Client: The target is ribosome-binding factor A from Polyangiaceae, possibly one domain of it, a protein that helps mature the small ribosomal subunit. Its sequence is: MGKDRSRSRAGARSGVDADSLFGGTAARKAQRKERQLCRQVQEAVSDALAALRDDVLQDVWVMDVEPAPDASRLAVIVRGGPSSPPDEVVARLERVAGYVRSEVAAAITRKRAPTLTFQVLPPEVAP
The starting binder, an 88-residue minibinder, is: MEEFIREFERILEKFPSEDAREMVRELIEFLKKNGDISPEELFLFYHKELKKYLKKNPDNDEFVEFRKQLNRVMFKLYKYLEEKEEEQ

Here is the predicted structure of the unmutated complex.
Amino acid sequence: MGKDRSRSRAGARSGVDADSLFGGTAARKAQRKERQLCRQVQEAVSDALAALRDDVLQDVWVMDVEPAPDASRLAVIVRGGPSSPPDEVVARLERVAGYVRSEVAAAITRKRAPTLTFQVLPPEVAP
Amino acid sequence: MEEFIREFERILEKFPSEDAREMVRELIEFLKKNGDISPEELFLFYHKELKKYLKKNPDNDEFVEFRKQLNRVMFKLYKYLEEKEEEQ
Repeated sequence: MGKDRSRSRAGARSGVDADSLFGGTAARKAQRKERQLCRQVQEAVSDALAALRDDVLQDVWVMDVEPAPDASRLAVIVRGGPSSPPDEVVARLERVAGYVRSEVAAAITRKRAPTLTFQVLPPEVAP
Repeated sequence: MEEFIREFERILEKFPSEDAREMVRELIEFLKKNGDISPEELFLFYHKELKKYLKKNPDNDEFVEFRKQLNRVMFKLYKYLEEKEEEQ
């Protein structure tokens, strides 16, 4: 049984999971950092849009932020208000994209801000 | 849900604007009356209340900081409802 899950010897964990945890621990840590970045970007984009005096963009809901495909390039998934056509939301976001990227860069602690792409979902309609 | 309602009540106490407080009161009442809402219903209600507030308050610099705090709680609640819906 050596070191494979004796807590008294180093707090090592038992079994086959030790090998998975070792190889998977680095991957899970990287994945957690990536999810944390996505949450930070979600908040920063939401804050940036809330600060604008644009009537369409103030209604925009930042649904999620996802790697696309990794932490250097993130997809910001948004939905505008029910009366805001997706094409208009896209146009307004494009006009402020530089501002939003600057706000994200200022809000996160990374040396390089990720590139952002915007995906505008169709408006939600009451069932 | 009670945890989210308490967070909204905390936001309410921080902001002296009556219009902002009324918006949060409407949101709290909505959540209390509709214990089984979808993420989509939450979004539609929030958007309606927000639009009403912004029309009444076109110069709303104070609201920006309030909105940021409100949005953080709204996002957590939205994700909670999404996860709950997916578990069905």
What does the site look like?

Consultant: It is mixed. The target offers an acidic helix face with E43 and D47, a strand with W61, M63 and D64, a loop at G80 to P82, and a tail from E124 to P127. The binder meets it with helices 3 and 4. All structures here are modelled, and which way each change shifts binding is a computational prediction that no measurement has confirmed.

Client: The starting design is the first incumbent. What do H47Y and L50H on helix 3, with R72N on helix 4, do together?

Consultant: This variant performs on par with the incumbent in silico, so the incumbent stays. H47 hydrogen-bonds to the target's D59; Y47 loses that bond but still packs against D59, G81 and P82. Position 50 stays at the edge of contact, near Q58. N72 is uncharged, so it loses the salt bridges R72 makes with E43 and D47. The contacts don't show what offsets these losses.

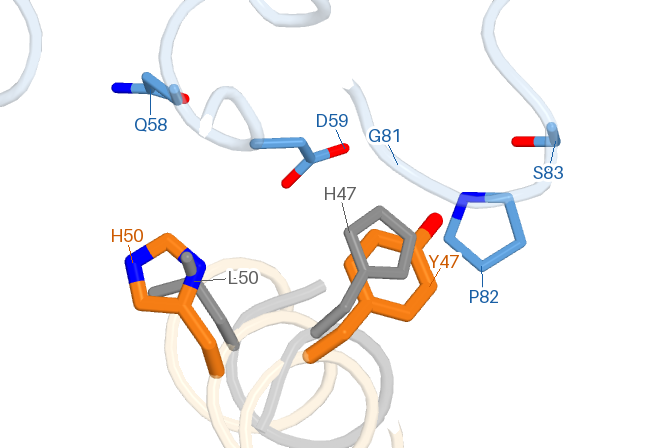
Close-up of H47Y and L50H, old side chains gray and new ones orange, with the target's Q58, D59, G81, P82 and S83 in blue. Only one of the repeated predictions is pictured each time, with dashes for its possible hydrogen bonds; only those that persist from model to model count as bonds in the text.

Client: And E40R, a charge reversal on helix 3?

Consultant: It is predicted to bind about as well as the incumbent, which is kept. E40 sits against the target's E124, and the two negative charges should repel. R40 removes that clash, reaches A126 and P127 too, and its side chain hydrogen-bonds to the backbone of V125. The contacts look richer, yet the prediction doesn't move.

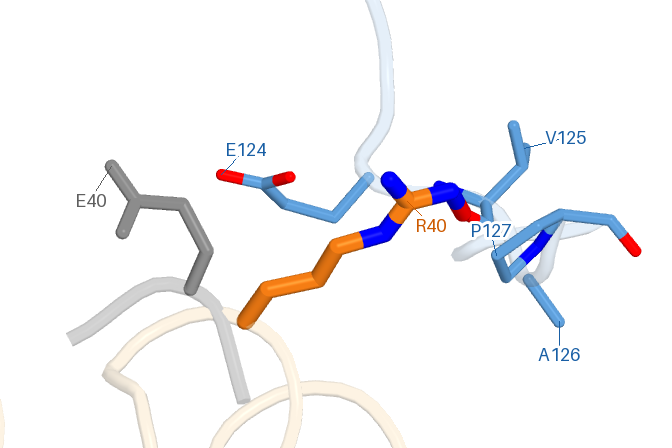
Close-up of E40R with the target's E124, V125, A126 and P127.

Client: What about L44W, a larger hydrophobic residue on helix 3?

Consultant: No real change in silico, and the incumbent stays. L44 packs against the target's E124, while W44 shifts to P82, A126 and P127. Both side chains are hydrophobic, which may be why this patch accepts either.

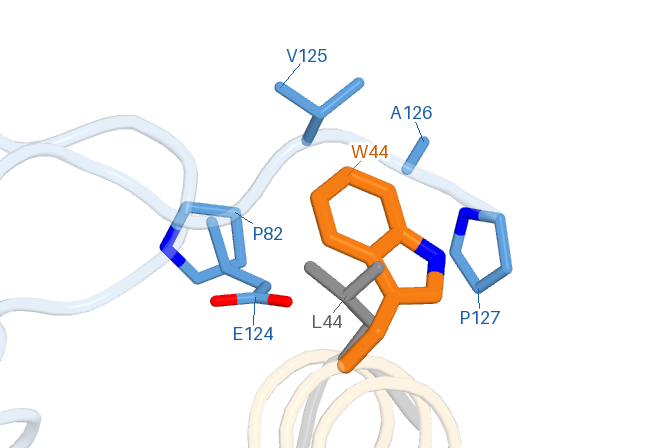
Close-up of L44W with the target's P82, E124, V125, A126 and P127.

Client: Next, K51L and L54T on helix 3, with K68N on helix 4.

Consultant: The trio far underperforms the incumbent in silico and is dropped. In the incumbent, K51 hydrogen-bonds to the target's S83, L54 packs against Q58, and K68 lies along D47. The variant is not placed reliably at the site, so its new contacts can't be read. Two lysines are lost beside an acidic target, a plausible cost, but no single mutation can be blamed.

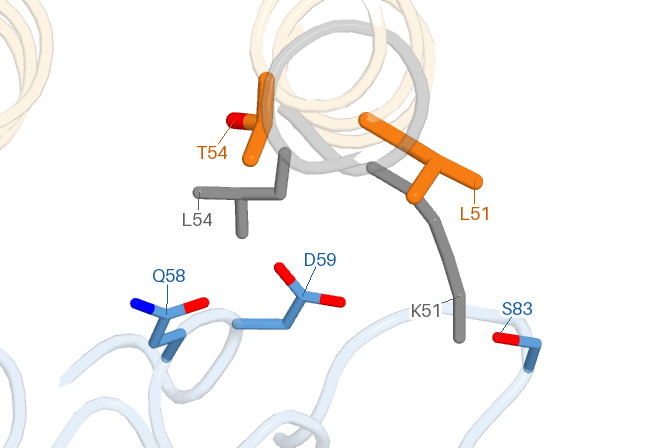
Close-up of K51L and L54T with the target's Q58, D59 and S83.

Client: K79N, near the end of helix 4?

Consultant: It is predicted to bind much worse, so K79 remains. K79 forms a salt bridge with the target's D64. Asparagine has no charge to offer, and N79 only grazes Q42 and M63. Contacts elsewhere go as well: F43 with E124, L54 with Q58 and R72 with E43. Losing the charge pair probably contributes.

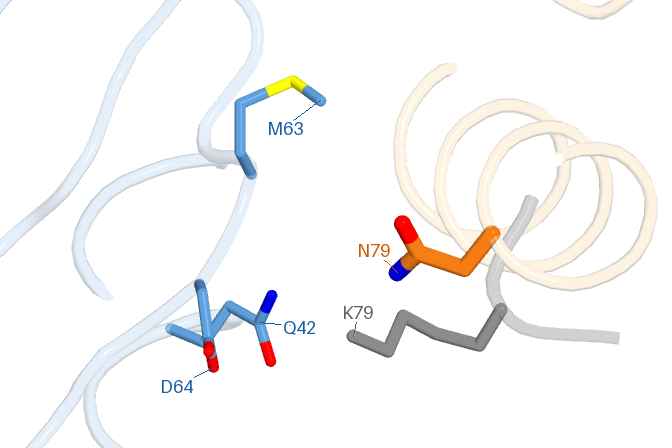
Close-up of K79N with the target's Q42, M63 and D64.

Client: Now L44Y and L50F on helix 3, plus R72E on helix 4.

Consultant: Together they are predicted to bind far worse, and the incumbent holds. Y44 gains neighbours, touching the target's P82, E124, A126 and P127, and F50 stays marginal beside Q58. E72, however, loses all lasting contact where R72 had paired with E43 and D47. Negative charge facing those acids is a likely problem, though the three mutations aren't separated.

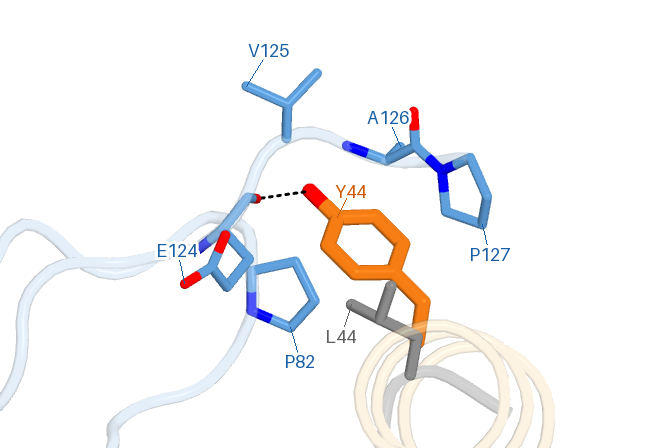
Close-up of L44Y with the target's P82, E124, V125, A126 and P127.

Client: F43N on helix 3, with R67F and K79R on helix 4?

Consultant: This variant falls far behind the incumbent in silico and is not kept. F43 packs against the target's W61, R79 and E124; R67 packs against A50 and Q58 and hydrogen-bonds to Q58's backbone; K79 pairs with D64. The variant's pose is too uncertain to show what replaces them. Polar N43 and uncharged F67 both change the chemistry sharply, but their shares can't be divided.

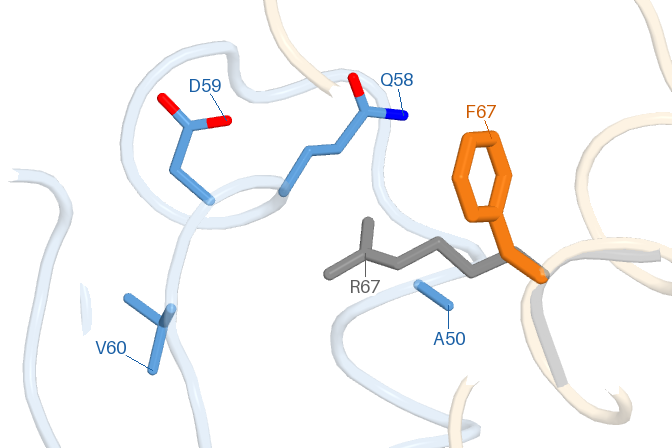
Close-up of R67F, the variant laid onto the earlier design's pose, with the target's A50, Q58, D59 and V60.

Client: F43Y on helix 3, with N71W and F75Y on helix 4?

Consultant: The combination underperforms in silico, leaving the incumbent in place. Y43 keeps the target's W61 and R79 and adds a hydrogen bond to G80's backbone, W71 packs against S46 and V62, and Y75 gains a hydrogen bond to Q42. Against that, L44 loses E124, and the salt bridges from the binder's D59 to R53 and K79 to D64 disappear. Those losses may outweigh the gains, whichever mutation causes them.

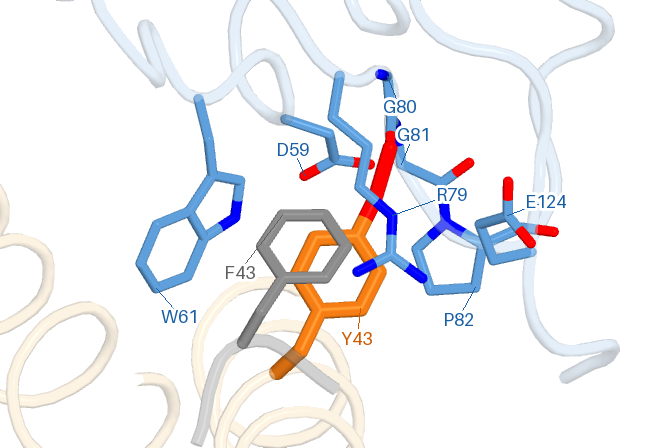
Close-up of F43Y with the target's D59, W61, R79, G80, G81, P82 and E124.

Client: E40D, L44K and H47Y, all on helix 3?

Consultant: The set is predicted to bind worse, so it isn't carried forward. D40 now pairs with the target's R79, and K44 still lies against E124. Y47 again keeps D59, G81 and P82 without the hydrogen bond, and R67 no longer packs against Q58. The new charge pair evidently doesn't compensate, but the contacts don't single out a culprit.

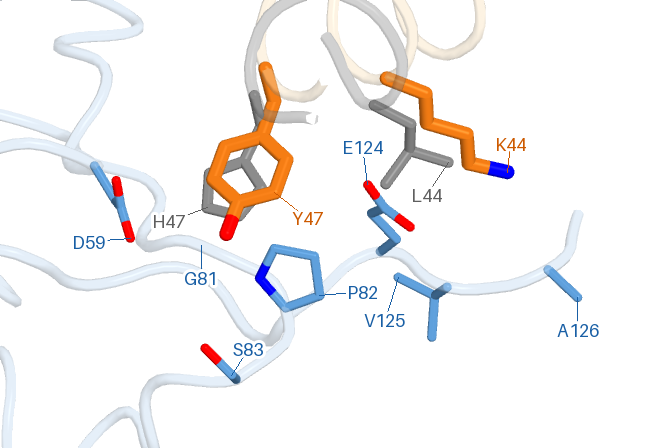
Close-up of H47Y and L44K with the target's D59, G81, P82, S83, E124, V125 and A126.

Client: R72K, which keeps the positive charge on helix 4?

Consultant: It underperforms the incumbent in silico, so R72 stays. K72 still packs against the target's E43 but makes no salt bridge to E43 or D47, and F43 loses E124. The missing ion pairs may matter, yet R72N lost them too, in a combination that came out level, so the explanation is incomplete.

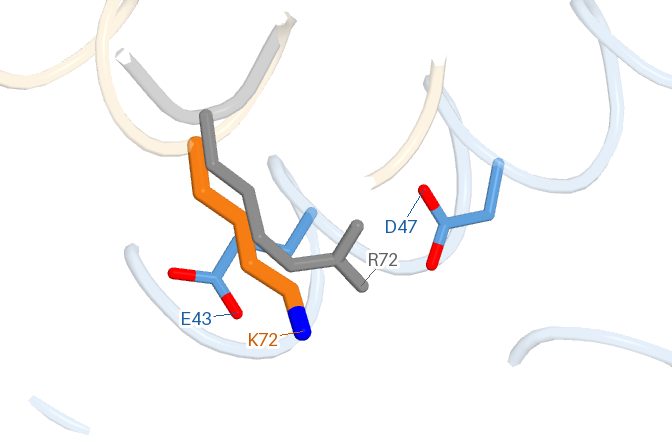
Close-up of R72K with the target's E43 and D47.

Client: K79E, reversing the charge on helix 4?

Consultant: The variant is predicted to bind worse, and the incumbent is retained. E79 makes no lasting contact with the target, as expected for an acid near D64. E40 pairs with R79, but F43 and L44 both leave E124. K79N also lost the D64 pair, which supports a need for positive charge here. Why asparagine fares worse than glutamate is unclear.

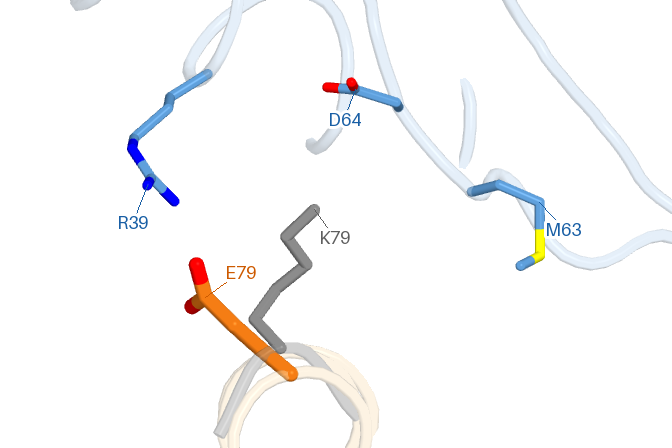
Close-up of K79E with the target's R39, M63 and D64.

Client: K68R, another like-charged swap on helix 4?

Consultant: It is far worse in silico, and K68 is kept. K68 packs against the target's D47. With arginine there, the model doesn't settle on a dependable pose, so there are no contacts to compare. Charge is preserved, so charge alone can't explain the drop.

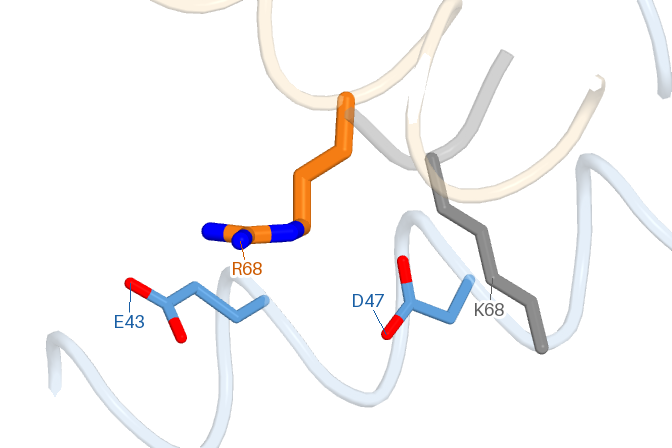
Close-up of K68R with the target's E43 and D47.

Client: R21K on helix 2, with E40R and Y46F on helix 3?

Consultant: This one outperforms the incumbent in silico and replaces it. R40 now forms a salt bridge with the target's E124, where E40 had a like charge. F46 still packs against W61, and residue 21 touches nothing on the target. F63 gains Q58, while the binder's D59 and D61 lose their salt bridges to R53. The better charge match may help, but E40R alone was neutral, so the credit stays with the group.

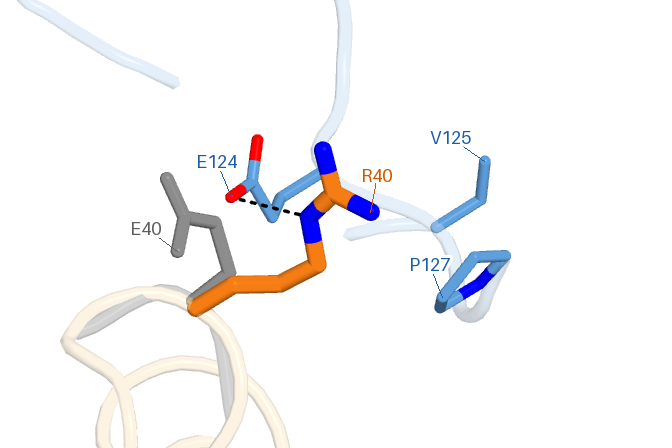
Close-up of E40R with the target's E124, V125 and P127.

Client: On this new incumbent, F43N alone?

Consultant: It is predicted to bind far worse, so F43 stays. N43 keeps the target's W61, even hydrogen-bonding to it, but drops R79 and E124. R40 also loses its packing against E124, and F63 leaves Q58. A small polar side chain probably can't replace the broad hydrophobic contact of phenylalanine.

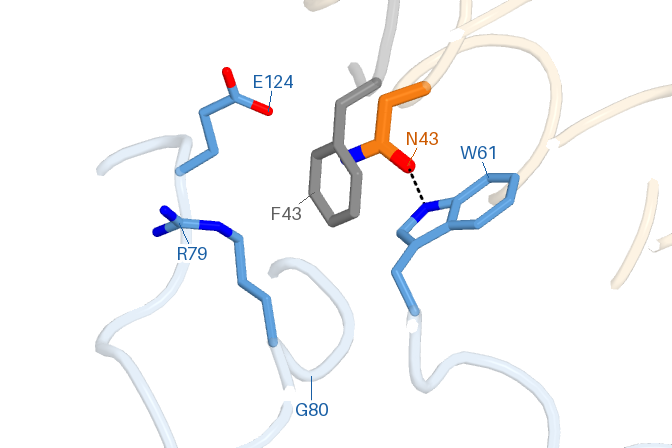
Close-up of F43N with the target's W61, R79, G80 and E124.

Client: K68L, swapping charge for a hydrophobic side chain on helix 4?

Consultant: The variant far underperforms in silico, and the incumbent is unchanged. K68 had lain against the target's D47; with leucine, the pose again can't be trusted. Leucine can't answer D47's charge, but K68R kept the charge and also fell, so something beyond charge seems to matter.

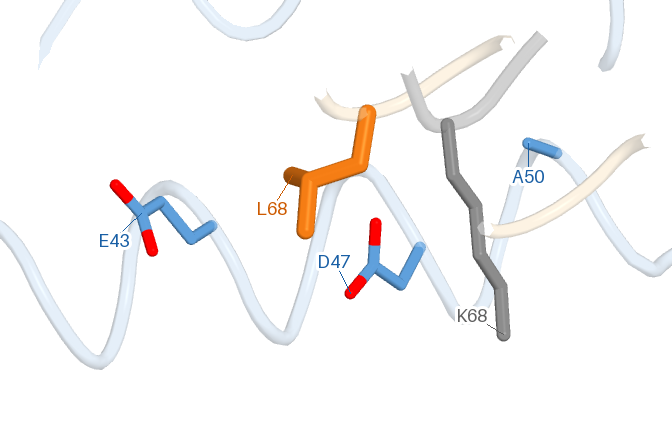
Close-up of K68L with the target's E43, D47 and A50.

Client: L44H on helix 3?

Consultant: It is predicted to bind worse, so leucine remains. L44 packs against the target's P82, E124, V125 and A126; H44 keeps only A126 and adds P127. E41 and D61 gain contacts, but F63 loses Q58. Histidine's greater polarity may suit this patch less well than leucine or tryptophan.

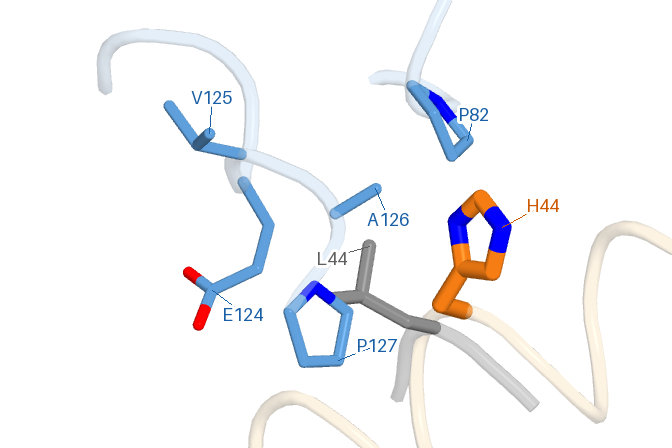
Close-up of L44H with the target's P82, E124, V125, A126 and P127.

Client: F46L, aromatic to aliphatic on helix 3?

Consultant: It outperforms the incumbent in silico and becomes the new one. L46 still packs against the target's W61, as F46 did. Around it, V64 gains A50, and R67 gains W61 and a hydrogen bond to V60's backbone, while H47 loses D59 and F63 loses Q58. The smaller side chain may let its neighbours settle better.

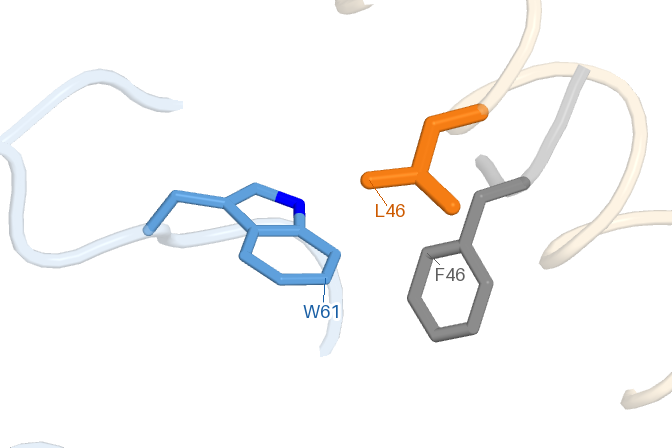
Close-up of F46L with the target's W61.

Client: F43Y by itself, on that incumbent?

Consultant: It is predicted to bind worse and is set aside. Y43 keeps the target's W61, R79 and E124 and adds a hydrogen bond to G80's backbone, yet V64 loses A50 and N71 loses S46. The added hydroxyl may be a poor fit in a mainly hydrophobic contact.

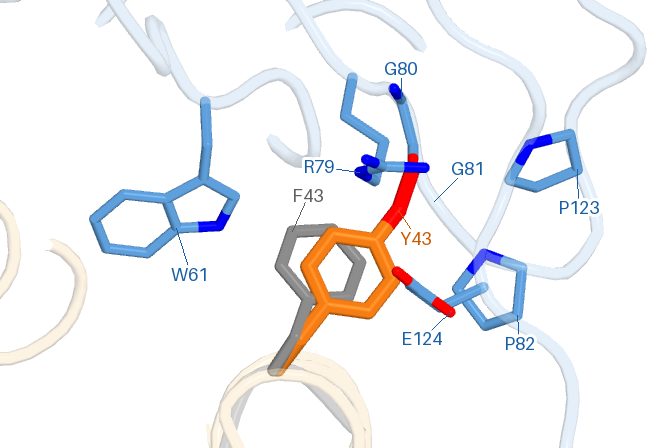
Close-up of F43Y with the target's W61, R79, G80, G81, P82, P123 and E124.

Client: And L50Y on helix 3?

Consultant: This variant is predicted to bind better and takes over as the incumbent. L50 only skims the target's Q58 and W61; Y50 hydrogen-bonds to Q58 and packs against W61. H47 regains D59, and N60 and F63 both reach R53, though L54 loses Q58. Tyrosine plausibly suits the spot by being both aromatic and polar.

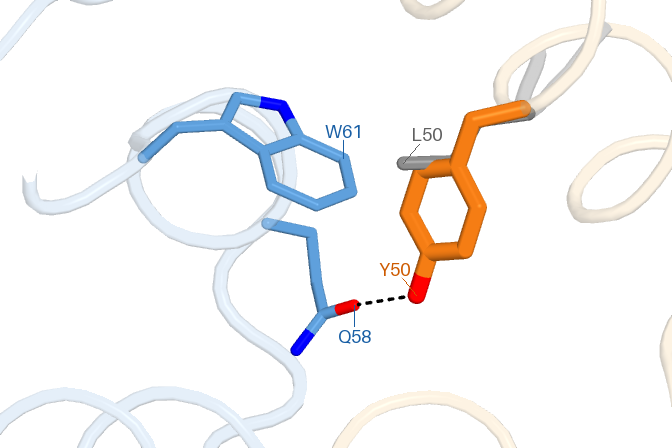
Close-up of L50Y with the target's Q58 and W61.

Client: Which design is best overall?

Consultant: That incumbent, carrying R21K, E40R, Y46L and L50Y. It is predicted to bind far better than the start. Its sequence is: MEEFIREFERILEKFPSEDAKEMVRELIEFLKKNGDISPRELFLFLHKEYKKYLKKNPDNDEFVEFRKQLNRVMFKLYKYLEEKEEEQ

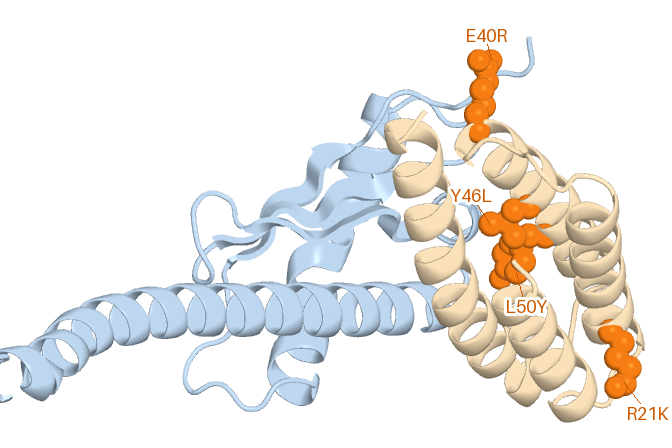
The whole final complex, target pale blue and binder pale orange, with the side chains that differ from the start as orange spheres.

Client: So what does this target want from a binder?

Consultant: The predictions favor a hydrophobic core ringed by positive charge. At 43, keep phenylalanine against the target's W61, R79 and E124; asparagine and even tyrosine lose ground alone. At 46, leucine against W61 beats phenylalanine. At 50, tyrosine beats leucine by engaging Q58 and W61. At 44, leucine or tryptophan serves, and histidine does not.

Keep lysine at 79 for D64, avoiding asparagine and glutamate. Keep it at 68 beside D47, where even arginine fails. Arginine at 72 faces E43 and D47 and beats lysine, though asparagine was tolerated in one combination. Arginine at 40 suits E124, but its benefit appears only in company. R67, which contacts A50, Q58, V60 and W61, is best left alone, though its replacement was tested only alongside others.

Above all, avoid acids facing the target's acids and polar swaps in the hydrophobic core, and don't assume that an extra hydrogen bond improves predicted binding.